Scientist: The surface this minibinder covers on Ribonuclease P protein component 1 from Methanosarcina acetivorans mixes hydrophobic and charged residues across loops, strands and the C-terminal tail.

The target reads: MRSKVEILPSNLIFHELIGLEIKVINSTNPSLTGIRGRVINETKNMLVVENSQSRELKIPKADSEFLFRIPAELSEKGRRSDTFVKIQGNLLLSQPENRIKNIKKLRKWG

The 84-residue starting binder reads: QNNFLNSKSFNRFYKRFKRLYRKHILPKFKKKLFSSRELYRMLIIFYIGRYADKSFLYRVVKRRYKKDKLKQEAFLILIDLLFQ

Predicted complex (target, then binder):
Amino acid sequence: MRSKVEILPSNLIFHELIGLEIKVINSTNPSLTGIRGRVINETKNMLVVENSQSRELKIPKADSEFLFRIPAELSEKGRRSDTFVKIQGNLLLSQPENRIKNIKKLRKWG
Amino acid sequence: QNNFLNSKSFNRFYKRFKRLYRKHILPKFKKKLFSSRELYRMLIIFYIGRYADKSFLYRVVKRRYKKDKLKQEAFLILIDLLFQ
Repeated sequence: MRSKVEILPSNLIFHELIGLEIKVINSTNPSLTGIRGRVINETKNMLVVENSQSRELKIPKADSEFLFRIPAELSEKGRRSDTFVKIQGNLLLSQPENRIKNIKKLRKWG
Repeated sequence: QNNFLNSKSFNRFYKRFKRLYRKHILPKFKKKLFSSRELYRMLIIFYIGRYADKSFLYRVVKRRYKKDKLKQEAFLILIDLLFQ
């Protein structure tokens, strides 16, 4: 049985995005296309990424397509290479808390 | 086809996270600072980000807990313990 922390193309929209590398591959705002970085924060409508110069860039989720790099360790057990997933940002329009709806079922700390 | 709760890799990290929290964070602050939900969110964030550099995780914590210095300090210490 696969873990929800094993990020797969089929479950990315229900997963925590902080820590994943992304690239904006298409956008209705051309100035956003090509932006890349690591997600440092997320709100309902925005991804905040930190680029290679450690600058924070706020990117609207709407009307952009994102390429997520999922490290092999997070994609599925036994994978030897990274997985790249294209996601339309409109599919990510929700509070992160609402997208990760099984967190409380992770249960007891002891 | 997903279940975060049953990954051996996640379970090993979860056990280590919980042990270090109980051994070093609870005694230092002498009270429960976090809800279970809050701890699980940070556990998952640290698990995903463990392959990023340590400085990135510091920045995540400082940004997330800018207005709560006790929680911020607790998680910064935990990063140091997890990634020494």

Colleague: The structures and binding changes for its mutants are all computed predictions, not measurements.

Scientist: Is the S36D mutant predicted to bind more tightly than the start?

Colleague: No, predicted binding is essentially unchanged. In the binder's second helix, serine only grazes target W109, while aspartate lies against L106, R107 and W109. But the pose shifts, and binder I48 loses target L20 and L74. The start remains the running best.

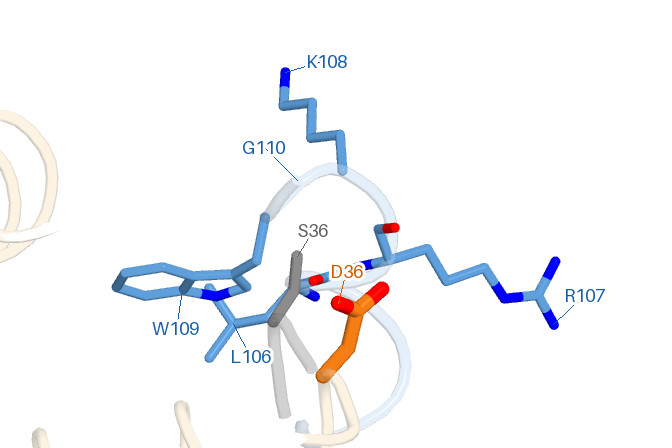
Binder replacement S36D, old side chain gray and new orange, with target L106 through G110 in blue. Only one of the repeated predictions is pictured each time, with dashes for its possible hydrogen bonds; the text counts only contacts that most of the models share.

Scientist: How does predicted affinity change with K18F?

Colleague: Predicted affinity holds steady, so lysine stays. From the first helix it rests on target W109, whereas phenylalanine finds no lasting partner. The binder moves, trading other W109 contacts for new ones at its own N-terminus, which may compensate.

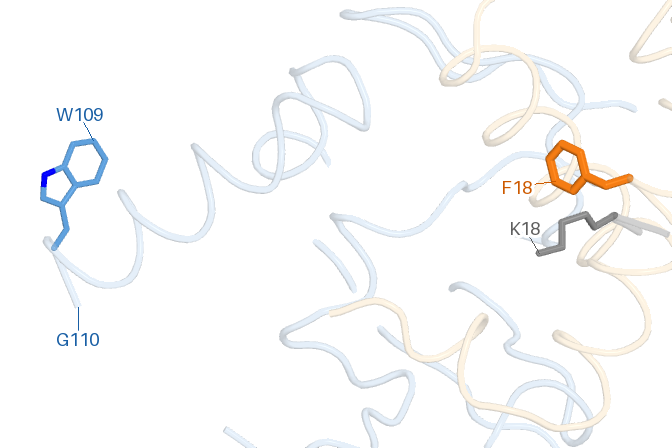
Binder replacement K18F with target W109 and G110.

Scientist: What is the expected outcome of N2Y/R37M/A52Y?

Colleague: Probably unchanged binding. Binder Y2 reaches target K4, L8 and N11, where asparagine only brushes N11. M37 keeps arginine's contacts with target E97 and I103, and Y52 adds target P71 to alanine's R38. The extra contact brings no net gain, and none is kept.

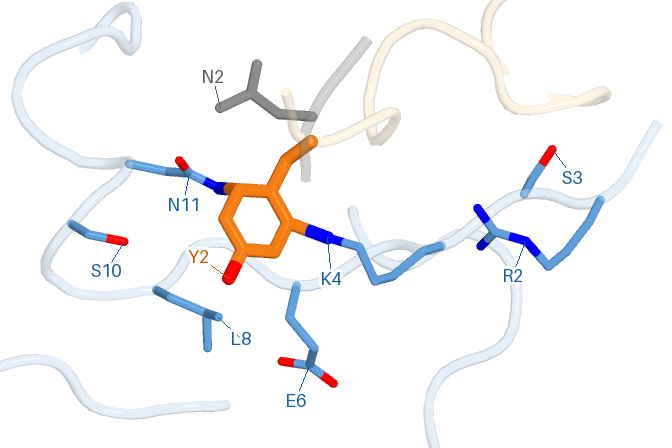
Binder replacement N2Y with target residues including K4, L8 and N11.

Scientist: Does Y14E/S36D hurt predicted binding?

Colleague: No, it is predicted to help slightly, and this becomes the running best. In the first helix, Y14 leans on target W109, while glutamate just skims R107. At binder position 36, aspartate firms up the contact with W109. Since S36D alone is neutral, Y14E or the pairing may matter, but the contacts don't clearly explain it.

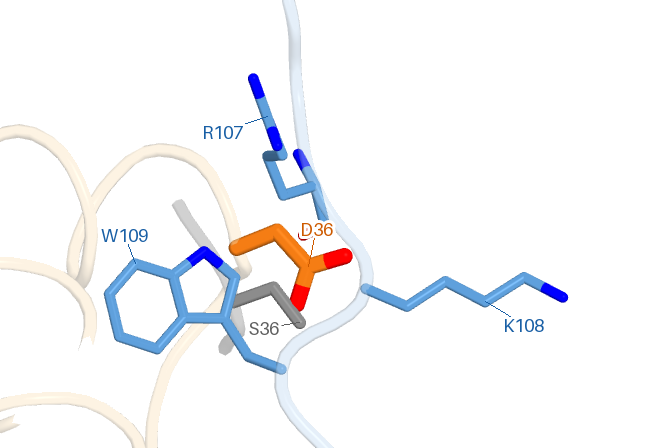
Binder replacement S36D with target R107, K108 and W109.

Scientist: Any binding penalty from N2W/R41L?

Colleague: Yes, a predicted penalty, so both are dropped. Binder R41, in the second helix, forms a salt bridge with target E16; leucine cannot, and meets I100 instead. W2 turns a faint touch on target K4 into contacts with N11, L12, H15 and I70. The pose shifts, and binder I44 and I48 also leave E16. Abandoning that acidic residue is a plausible cause, though neither replacement is isolated.

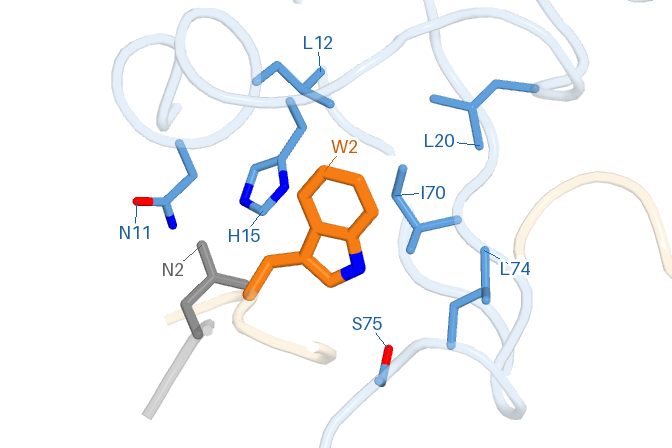
Binder replacement N2W with target residues including N11, L12, H15 and I70.

Scientist: Does L43G/Y51E bind more tightly than the running best?

Colleague: No, modelled binding is essentially unchanged, and neither is kept. Glycine removes the side chain that binder L43 sets against target W109. In the binder loop after the second helix, Y51 covers target E73 and L74; glutamate keeps only E73, a like charge. New contacts at the binder's N-terminus may offset these apparent costs.

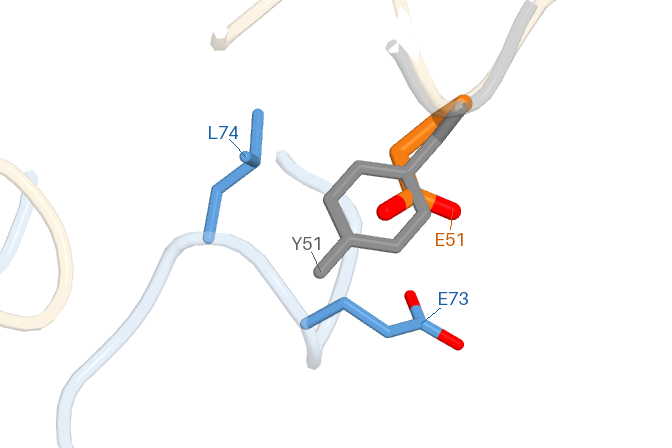
Binder replacement Y51E with target E73 and L74.

Scientist: Describe the change in predicted affinity from K18E/D36K.

Colleague: Predicted affinity stays level. Binder K18 sits near the similarly charged target R107, while E18 forms a salt bridge with target K108 and retains W109. Binder position 36 moves from target W109 to R107 and G110. In the shifted pose, binder Y40 and L43 lose W109, perhaps cancelling the better charge pairing. The running best stands.

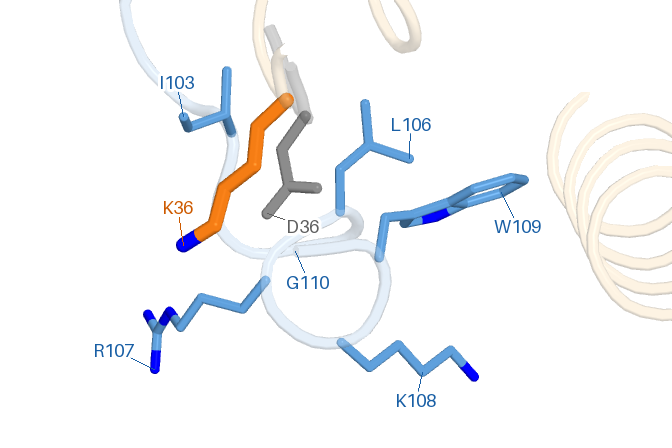
Binder replacement D36K with target I103 and L106 through G110.

Scientist: What should we expect from P27K/D36S/A52T?

Colleague: Probably unchanged binding, so none carries forward. Neither proline nor lysine at binder position 27 holds a target contact. S36 touches target L106 in place of aspartate's W109, and T52 meets target R38 just as alanine does.

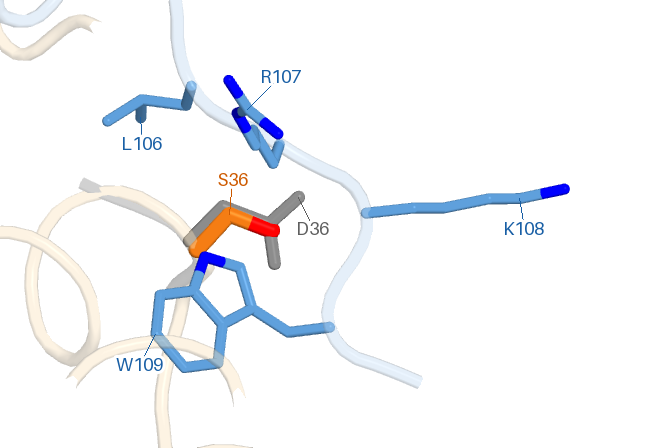
Binder replacement D36S with target L106 through W109.

Scientist: Does Y51N hurt binding?

Colleague: No, computed binding is essentially unchanged. Asparagine gives up tyrosine's contact with target L74 but hydrogen-bonds to E73, suggesting the ring is dispensable here. The running best keeps tyrosine.

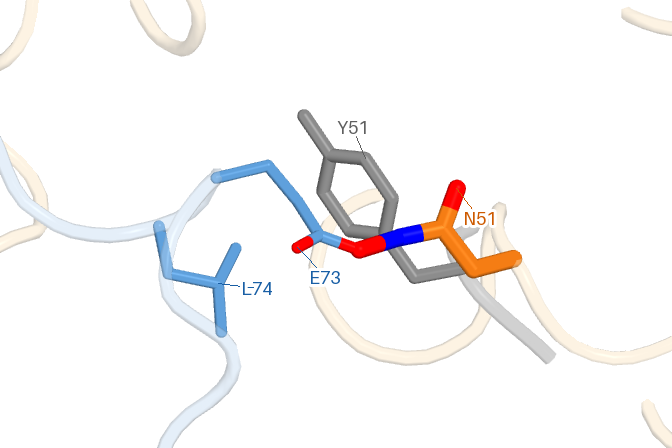
Binder replacement Y51N with target E73 and L74.

Scientist: Any penalty from D36W?

Colleague: None predicted, and no bonus either, so aspartate stays. It touches only target W109, while tryptophan spreads over L106, R107, W109 and G110 and hydrogen-bonds to the R107 backbone. With small, charged and aromatic side chains faring alike, binder position 36 seems permissive.

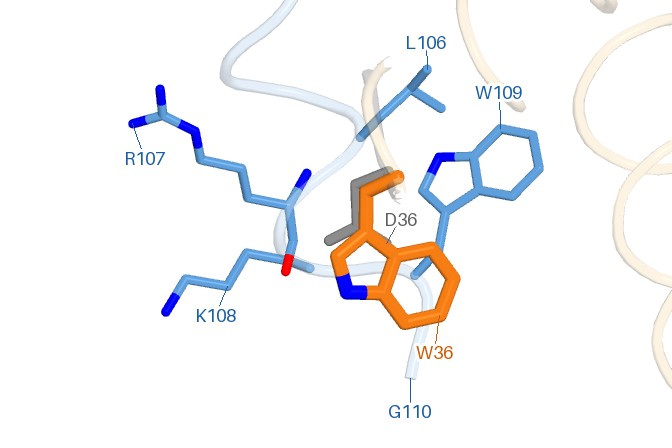
Binder replacement D36W with target L106 through G110.

Scientist: Does Y51E alone bind more tightly than the running best?

Colleague: Yes, slightly, in the prediction, and it becomes the running best. Glutamate leaves tyrosine's partners, target E73 and L74, to touch P71 and form a salt bridge with R69, despite the nearby E21. Binder N6 also gains hydrogen bonds to the backbone of target L74 and S75. This arrangement may explain the gain; alongside L43G, the same glutamate sits by E73 and no gain appears.

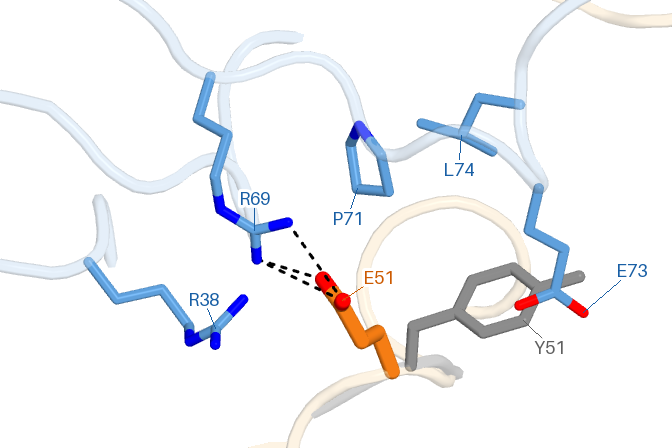
Binder replacement Y51E with target R38, R69, P71, E73 and L74.

Scientist: What happens to predicted affinity with S9N/I48L/R59S?

Colleague: Predicted affinity falls sharply, and the mutant is dropped. Beforehand, binder S9 has no stable partner, I48 nestles against target E16, G19, L20 and L74, and R59 in the third helix forms a salt bridge with target E50. The mutant cannot be placed reliably, so there are no new contacts to read. Altered branching at 48 or the lost charge at 59 could be responsible, but they can't be separated.

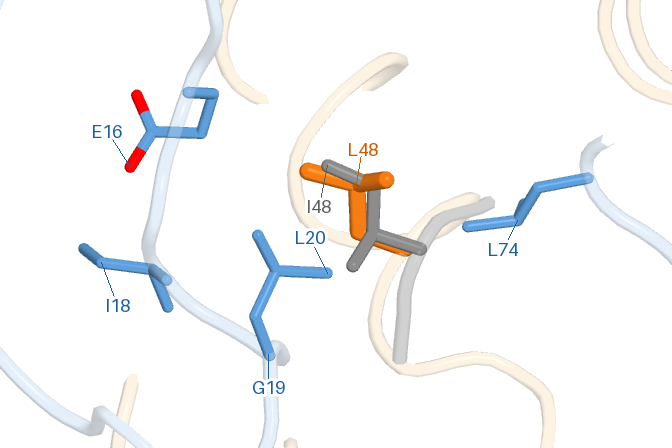
Binder replacement I48L with target E16, I18, G19, L20 and L74.

Scientist: What is the expected outcome of Q1K/N2H?

Colleague: Probably slightly diminished binding, so neither is kept. Binder position 1 swaps a glancing contact with target E76 for one with K105. N2 has a backbone hydrogen bond to target N11, while histidine makes one to N102 and touches K101. Binder F4 trades target I7, L12 and I70 for F14 and K101, possibly a poorer hydrophobic fit.

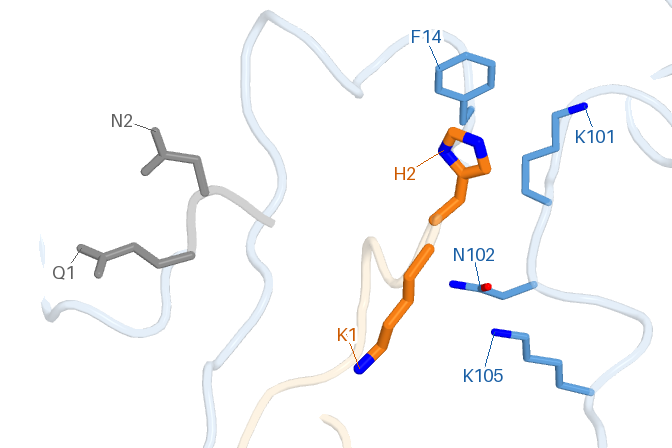
Binder replacements Q1K/N2H, with the old binder laid onto the new pose, and target F14, K101, N102 and K105.

Scientist: Does I44Q/I48N/E51Y hurt binding?

Colleague: No, it is predicted to help greatly, and becomes the running best. Binder Q44 keeps isoleucine's contact with target E16. N48 loses target L74 and retains G19 and L20, while hydrogen-bonding to the backbone of E16 and I18, which isoleucine's side chain cannot do. The restored Y51 gives up the salt bridge to target R69, escapes E21, and lies against P71 and R80. Binder R22 and R50 also gain hydrogen bonds to the target backbone at W109 and P71, respectively. An amide satisfying the target loop's backbone is an attractive explanation, but the replacements share the credit.

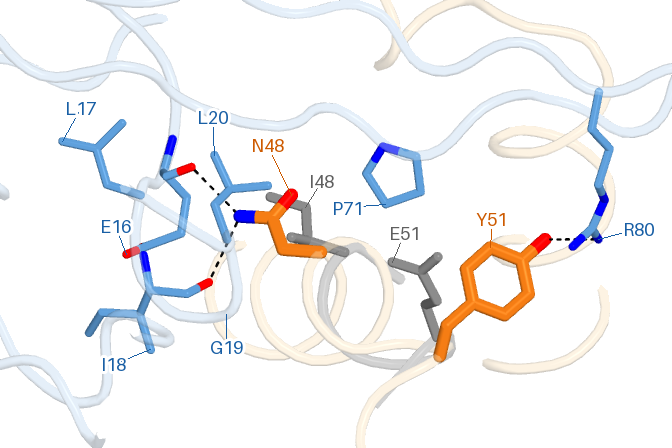
Binder replacements I48N/E51Y with target E16 through L20, P71 and R80.

Scientist: Which design is best overall?

Colleague: That one, carrying Y14E/S36D/I44Q/I48N relative to the start. Its predicted binding is far better, and its interface is modelled with confidence.

Its sequence is: QNNFLNSKSFNRFEKRFKRLYRKHILPKFKKKLFSDRELYRMLQIFYNGRYADKSFLYRVVKRRYKKDKLKQEAFLILIDLLFQ

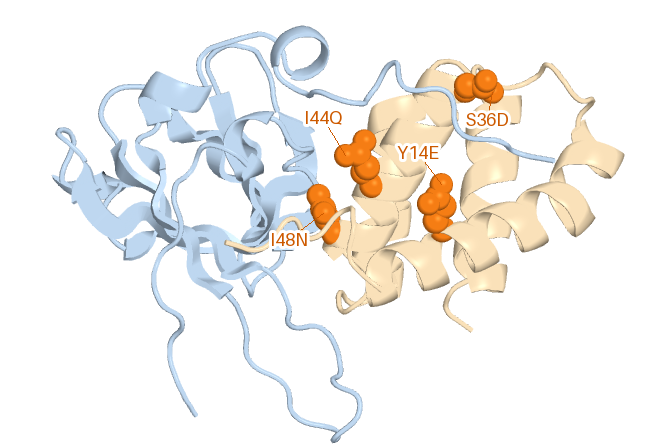
The whole final complex, target pale blue and binder pale orange, with side chains that differ from the start as orange spheres.

Scientist: What does this target want from a binder?

Colleague: The predictions favor a second helix that meets the target's E16 to L20 stretch with mixed chemistry: positive R41 pairing with target E16 and E97, hydrophobic I45 against target I18, and amides at 44 and 48, supported as a set with Y51. In the third helix, aromatic F56 and hydrophobic V60 cover target I40, while positive R59 and R63 pair with target E50 and E56. Binder F17, L39 and L43 give target W109 a hydrophobic cradle, though L43 appears expendable.

Binder positions 18, 36, 51 and 52 tolerate varied side chains, and extra bulk there need not improve predicted binding. The changes to avoid are those that remove the charge at binder 41 or 59, put leucine at 48, or pull F4 away from target L12, bearing in mind that each warning comes from a mutant with several replacements.